Q: What chemical problem does this site pose?

A: The target, a tetratricopeptide repeat protein from Bacillus halotolerans, offers a helical surface where greasy and aromatic side chains mingle with charged ones. A binder has to cover the former while accommodating the latter. All structures and binding outcomes here are computed, not measured.

Q: The target sequence is: MKKGLQDAFKIGKKYLIATFHMNLGIVYRSVGQYDLSIQNLMKALQVFQEEKHIFKSKTLFNLFHVLAQKGEMNKALLYFEQGSAIVLRNNDYEYQAKFKLLKGLYFPMKMFL

The starting binder, a 75-residue minibinder with three helices, is: NVKKLLNEYRKIAYKMYLEIKKNPGNRDGTIEVVRKYLPDLKEIIEKLKEEGGEKAEKLLEIVEERYKEFKEMIQ

Predicted structure:
């Protein structure tokens, strides 16, 4: 009983720390610190990826965003494909729209033609 | 021309994105933004059909699929 509760608290702290990294990654992107943004988002993704947490798609979206701003379009597209699949399965209309609209902003016409 | 219509599409996409971002976690708010801008997407589709040609058809396919996806989202 006490071991199960201690494990639950450890897991809760792990997710809290990952959420902090995700939010810090978002802040670093907003101030143009793209490498620090990616570093923090990857730390968050590592935790959410293992646990199938609902923040996985949000972390993937922000990785897509920062990589697109940095100009690393091939890497950005990989996270776009992963995140788009998750938000479709989860019926997350907000992030479905965000992924679709953001792709249209950063990927110029010649990538489609 | 097709390049002008692409820029119009991107302007609409940017406006939609900003409006959705203002209300995080609001599913109904996202639906209302999509509903608000569907007519603008339809207008671009109609102009692309008038333009014709290979590049216009490729862009039309993309915008029509996006329009269909958004229309289904709000139904």
């Amino acid at each position: 009983m006490k071991k199960g509760l201690q494990d639950a608290f450890k897991i809760g702290k792990k997710y809290l720390i990952a959420t902090f990294h995700m939010n810090l990654g978002i802040v670093y992107r907003s101030v143009g610190q793209y490498d620090l943004s990616i570093q923090n988002l990857m730390k968050a993704l590592q935790v959410f990826q293992e646990e199938k947490h609902i923040f996985k798609s949000k972390t993937l979206f922000n990785l897509f965003h920062v990589l697109a701003q940095k100009g690393e379009m091939n890497k950005a597209l990989l996270y776009f494909e992963q995140g788009s699949a998750i938000v479709l399965r989860n019926n997350d209309y907000e992030y479905q729209a965000k992924f679709k609209l953001l792709k249209g902003l950063y990927f110029p016409m010649k990538m489609f033609l | 021309n097709v390049k002008k219509l692409l820029n119009e599409y991107r302007k609409i996409a940017y406006k939609m994105y900003l409006e959705i971002k203002k209300n995080p976690g609001n599913r109904d708010g996202t639906i209302e933004v999509v509903r608000k801008y569907l007519p603008d997407l339809k207008e671009i589709i109609e102009k692309l059909k008038e333009e014709g040609g290979e590049k216009a058809e490729k862009l039309l396919e993309i915008v029509e699929e996006r329009y269909k996806e958004f229309k289904e989202m709000i139904q």

The first step is Tyr17Leu + Leu59Lys. In the binder's first helix, Tyr17 rests against target Phe61, Lys98, Leu101 and Leu102; in the third, Leu59 meets target Met109. Tell me if this compromises predicted binding.

A: Yes, severely, and no reliable complex emerges. Leucine probably cannot fill the ring's place, and lysine brings charge to a greasy contact, but either mutation could be responsible. The starting design stays.

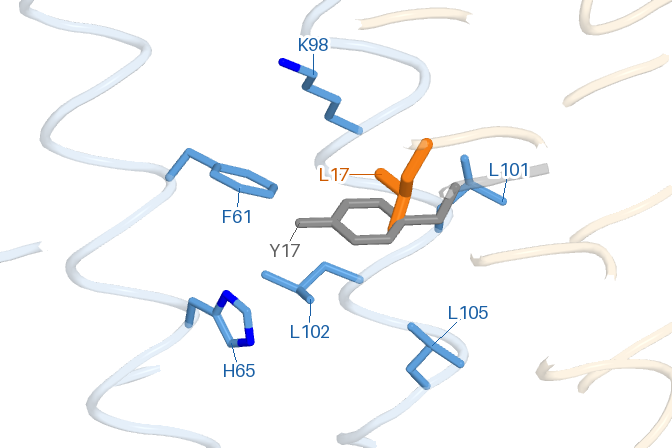
Tyr17Leu near target Phe61, Lys98, Leu101 and Leu102, with the old side chain gray, the new one orange and target residues blue. Dashes in these pictures mark polar contacts in a single prediction; the description keeps to bonds found in a majority of the models.

Q: Lys3Phe + Leu6Met alters the first helix, where Lys3 has no lasting target contact and Leu6 touches target Met109. Describe the predicted binding consequence.

A: Improvement. Met6 reaches target Pro108, Met109 and Phe112, while Phe3 finds no stable partner. Binder Ala13, Leu59 and Ile62 gain contacts, though Arg66 loses a hydrogen bond to the target. Flexible methionine may fit this nonpolar patch better, but its share is not isolated. Both mutations carry forward.

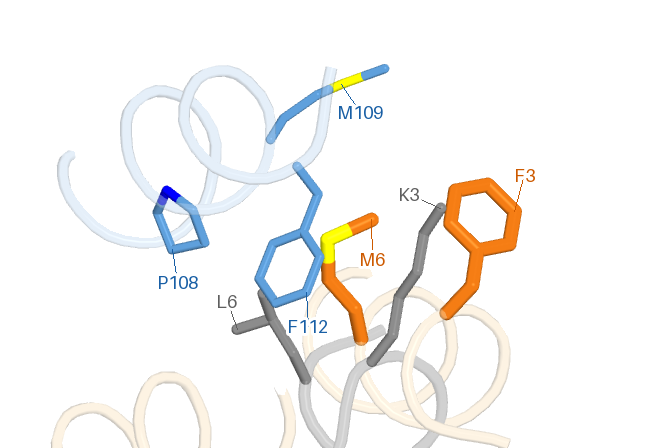
Leu6Met and Lys3Phe with target Pro108, Met109 and Phe112.

Q: Ala13, in the first helix, touches target Leu105, and Lys55, in the third, lies against target Phe112. Does Ala13Trp + Lys55Trp make the modelled association less stable?

A: Yes, far less stable than with the best design so far, and the binder has no convincing placement. Two bulky rings may be more than the interface can hold. Neither is kept.

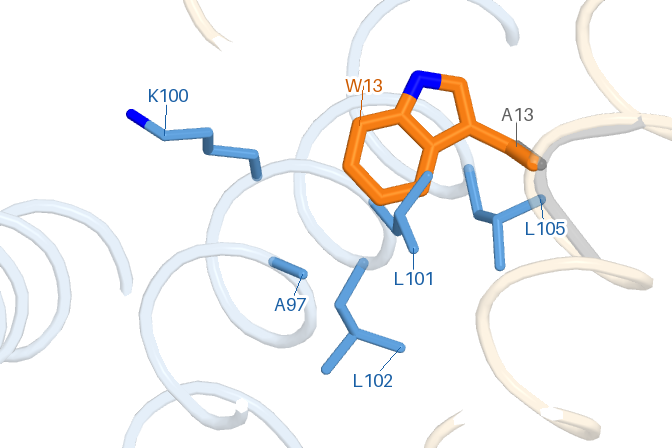
Ala13Trp, overlaid on the earlier design's pose, near target Leu101 and Leu105.

Q: Thr30, in the second helix, contacts target Tyr93 and Glu94, while Ile62, in the third, contacts target Met111. Does Thr30Arg + Ile62Gly show enhanced predicted affinity over the best design so far?

A: No, it is greatly diminished, with no dependable binding arrangement, and the pair is dropped. Arginine may crowd the site despite the nearby glutamate, while glycine removes a nonpolar side chain and tends to weaken helices.

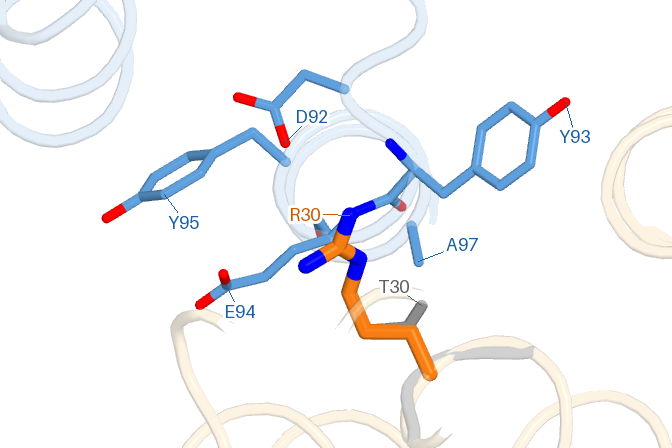
Thr30Arg, overlaid on the earlier design's pose, near target Tyr93 and Glu94.

Q: Arg10, in the first helix, leans on target Met109, and Ile31, in the second, on target Tyr93. Is predicted binding gained or reduced with Arg10Lys + Ile31Arg?

A: Reduced, so both are set aside. Lys10 touches target Leu105 instead, and Arg31 has no consistent contact. Losing the nonpolar cover on the tyrosine is a plausible cost, though the lysine may also contribute.

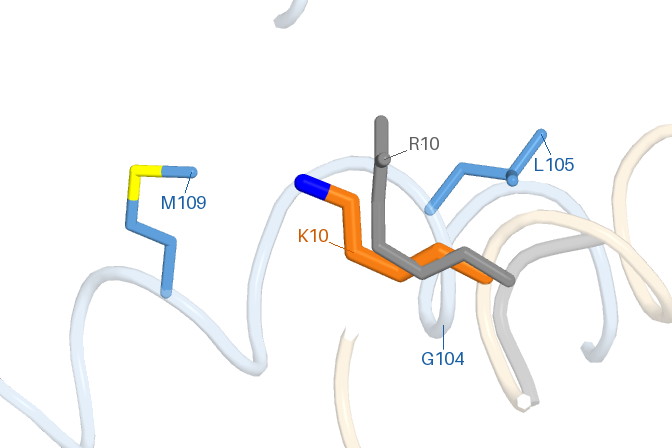
Arg10Lys with target Gly104, Leu105 and Met109.

Q: Lys21, in the first helix, only grazes target Lys98, and Lys55 sits against target Phe112. Tell me if Lys21Tyr + Lys55Met compromises computed binding.

A: Yes, badly. No trustworthy complex is predicted, and neither mutation stays. The old contacts do not explain it. Both variants that replace Lys55 fare poorly, but each carries a second mutation.

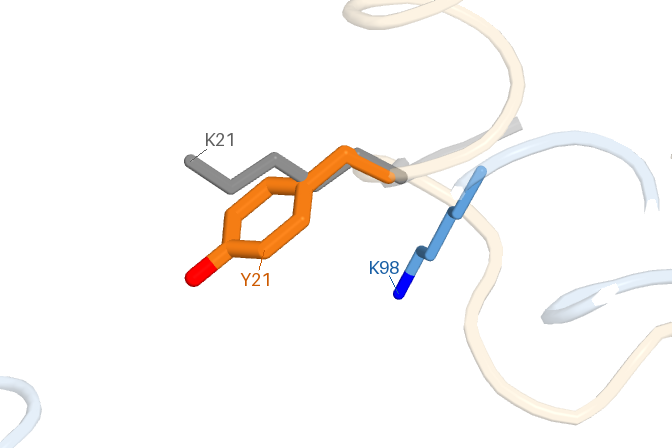
Lys21Tyr near target Lys98.

Q: Asp28, in the second helix, has no persistent contact with the target. What is the predicted binding consequence of Asp28Glu?

A: None. Glu28 also stays clear of the target, so a longer side chain with the same charge probably matters little. Asp28 remains.

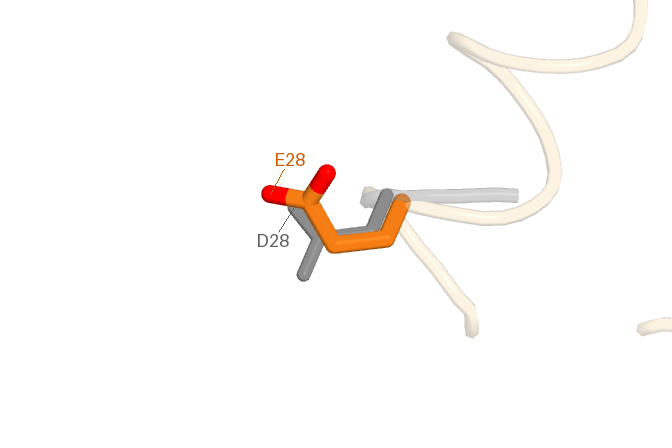
Asp28Glu, with no target residue close enough to be drawn.

Q: Ile20, in the first helix, meets target Lys98. Phe70, in the third, covers target Ala97, Lys100 and Leu101. Does Ile20Asn + Phe70Ala make the predicted association less stable?

A: Yes, much less, and the binder's position becomes uncertain. Both mutations remove hydrophobic surface, which likely serves the lysines' carbon stems as well as the alanine and leucine. Both are discarded.

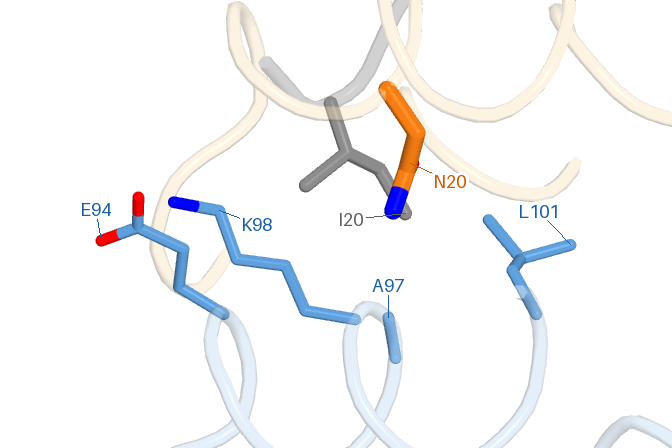
Ile20Asn near target Glu94, Ala97, Lys98 and Leu101.

Q: Arg66, in the third helix, lies along target Lys100. Does Arg66Lys enhance predicted affinity over the best design so far?

A: No, it is sharply diminished. Lys66 merely brushes target Lys100 and Lys103. It seems to give up arginine's packing while keeping a positive charge beside two others, and it is not adopted.

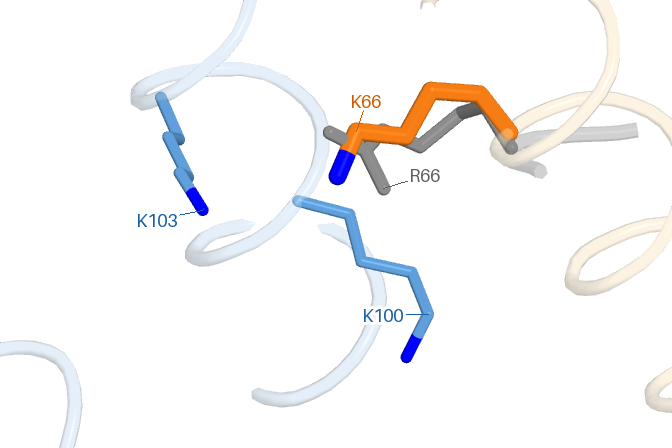
Arg66Lys with target Lys100 and Lys103.

Q: Pro24, in the loop after the first helix, makes glancing contact with target Glu94. Is modelled binding gained or reduced with Pro24Ala?

A: Reduced. Ala24 touches the glutamate just as lightly, but binder Val2 loses target Phe112 and binder Ile62 loses target Met111. Proline's stiffness may help position the helices, which would account for such distant effects. Pro24 stays.

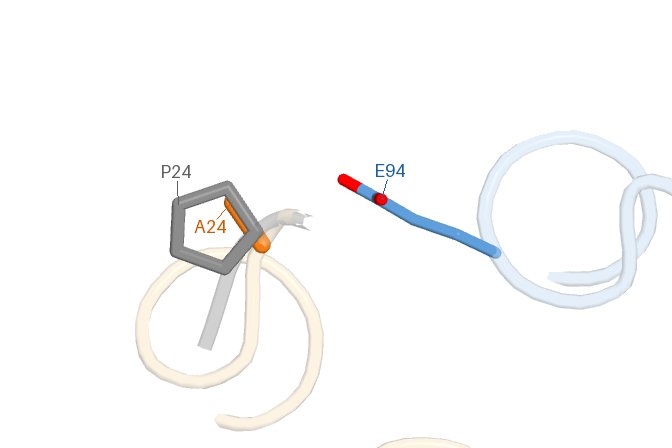
Pro24Ala beside target Glu94.

Q: Lys11, in the first helix, has no regular target partner, and Arg66 rests on target Lys100. Tell me if Lys11Ala + Arg66Gln compromises predicted binding.

A: It doesn't; it strengthens it greatly, and this becomes the best design so far. Gln66 hydrogen-bonds to the backbone of target Lys100, while Ala11 makes no lasting contact. Binder Phe3 gains target Phe112, Leu59 trades that ring for target Pro108, and Ile62 loses target Met111. A neutral amide plausibly suits the lysine-rich surroundings, though Ala11 may also help by lowering the positive charge or favoring the helix.

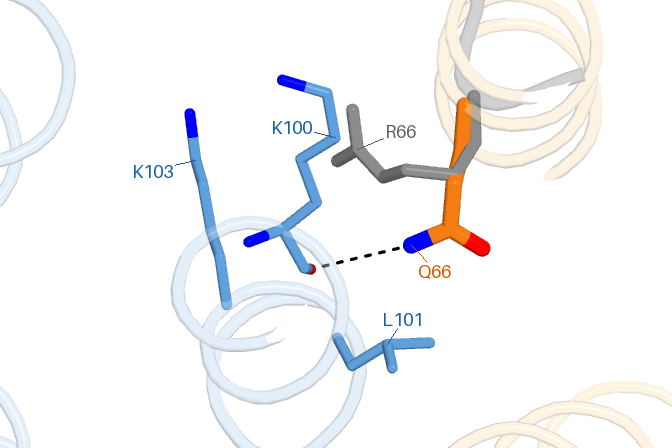
Arg66Gln with target Lys100, Leu101 and Lys103.

Q: Ala13 touches target Leu105. Give a verdict on the predicted binding consequence of Ala13Asn.

A: Improvement. Asn13 packs against target Leu101 and Gly104. Binder Tyr9 gains target Pro108 and Ile62 gains target Phe107, while Thr30 loses target Tyr93. A modestly larger side chain probably fills space beside the glycine, where tryptophan may have been too big. Asn13 joins the best design so far.

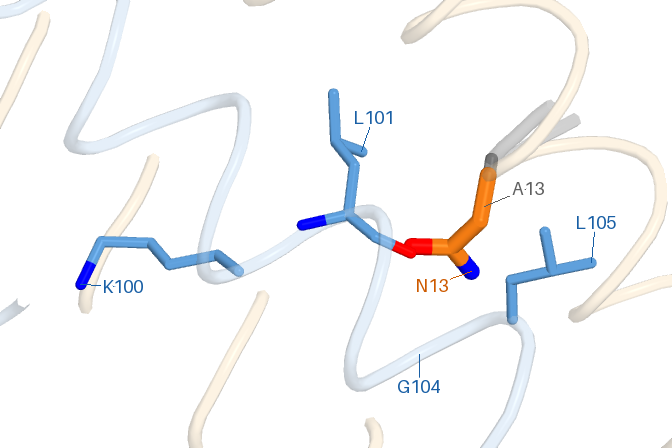
Ala13Asn with target Lys100, Leu101, Gly104 and Leu105.

Q: Ile20 contacts target Lys98, and Arg27, in the second helix, both packs against and hydrogen-bonds to target Tyr93. Does Ile20Phe + Arg27Asn make the computed association less stable?

A: Yes, far less. Phe20 reaches target Ala97, Lys98 and Leu101, and Asn27 still touches Tyr93, bonding to its backbone. However, binder Tyr17 loses target Phe61 and Leu101. The new ring may displace its neighbor, although the shorter residue at 27 could matter too. Neither carries forward.

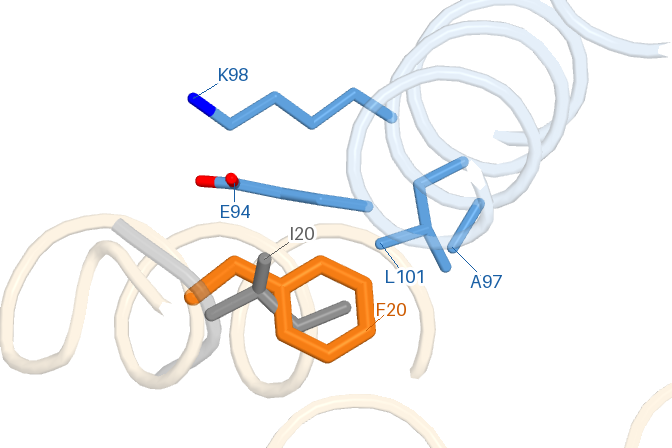
Ile20Phe with target Glu94, Ala97, Lys98 and Leu101.

Q: Tyr14, in the first helix, lies on target Leu105, and Gln66 bonds to the backbone of target Lys100. Does Tyr14Asp + Gln66Arg enhance predicted affinity over the best design so far?

A: No, it falls steeply, with no credible complex, so both are rejected. Aspartate puts a charge against leucine, and arginine restores one beside the target's lysines. Earlier designs do dock with Arg66, which casts suspicion on Asp14 without settling the matter.

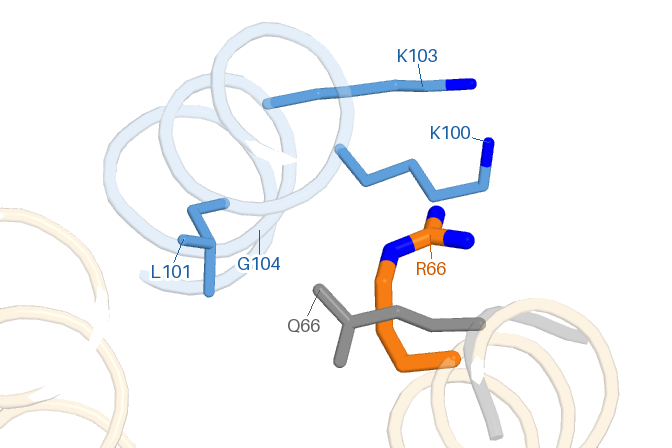
Gln66Arg near target Lys100, Leu101, Lys103 and Gly104.

Q: Met16, in the first helix, touches target Leu101. Is predicted binding gained or reduced with Met16Ala?

A: Neither; it is about unchanged, and Met16 is retained. Ala16 still reaches the leucine, so the long side chain appears dispensable. Binder Gln66 loses its hydrogen bond to target Lys100, suggesting that this bond is not essential either.

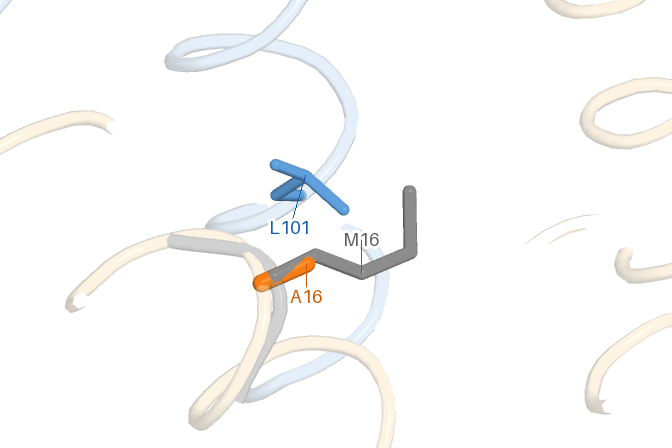
Met16Ala beside target Leu101.

Q: Phe3 now rests against target Phe112. Tell me if Phe3Arg compromises predicted binding.

A: No, it is essentially intact. Arg3 packs on the same ring, so this spot near the binder's end apparently needs no aromatic residue. With no clear gain, Phe3 stays.

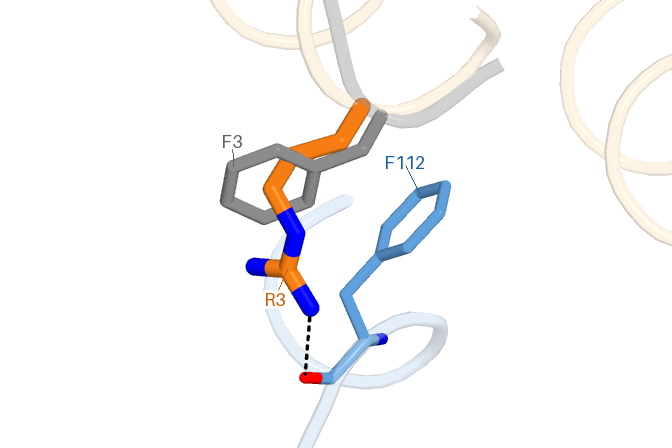
Phe3Arg beside target Phe112.

Q: Which design is best overall?

A: The one carrying Lys3Phe + Leu6Met + Lys11Ala + Ala13Asn + Arg66Gln. It is predicted to bind far better than the start, through a confidently modelled interface.

Its sequence is: NVFKLMNEYRAINYKMYLEIKKNPGNRDGTIEVVRKYLPDLKEIIEKLKEEGGEKAEKLLEIVEEQYKEFKEMIQ

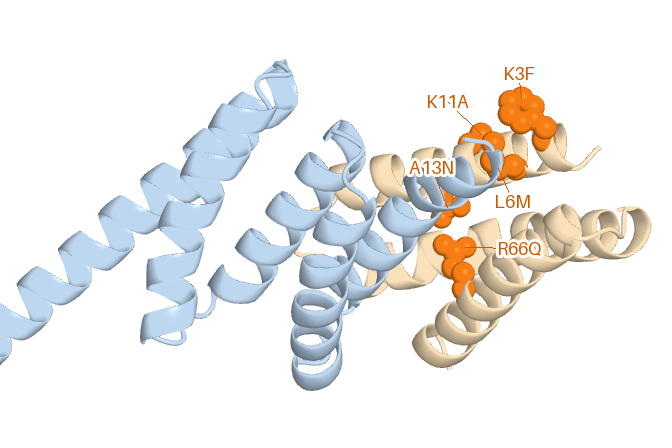
The final complex, with the target pale blue, the binder pale orange and side chains that differ from the start as orange spheres.

Q: What does this target want from a binder?

A: The predictions favor nonpolar cover over its helical face. Binder Tyr17 spans target Phe61, Lys98, Leu101 and Leu102, with Ile20 alongside; Tyr14 covers target Leu105, and Phe70 covers target Ala97, Lys100 and Leu101. At one end, binder Met6 meets target Pro108 and Phe112; at the other, Arg27 and Ile31 hold target Tyr93. Evidence for these comes from contacts and paired mutations, so their individual worth is uncertain.

Near target Lys100, the predictions favor neutral glutamine at binder position 66, alongside the salt bridge from binder Glu69. They also favor a compact asparagine at 13 and proline in the loop at 24, while positions 3, 16 and 28 tolerate the substitutions tried. They disfavor lysine at 66 and, more tentatively, stripping the large rings, placing charge against nonpolar patches, or adding bulk at 13 and 20.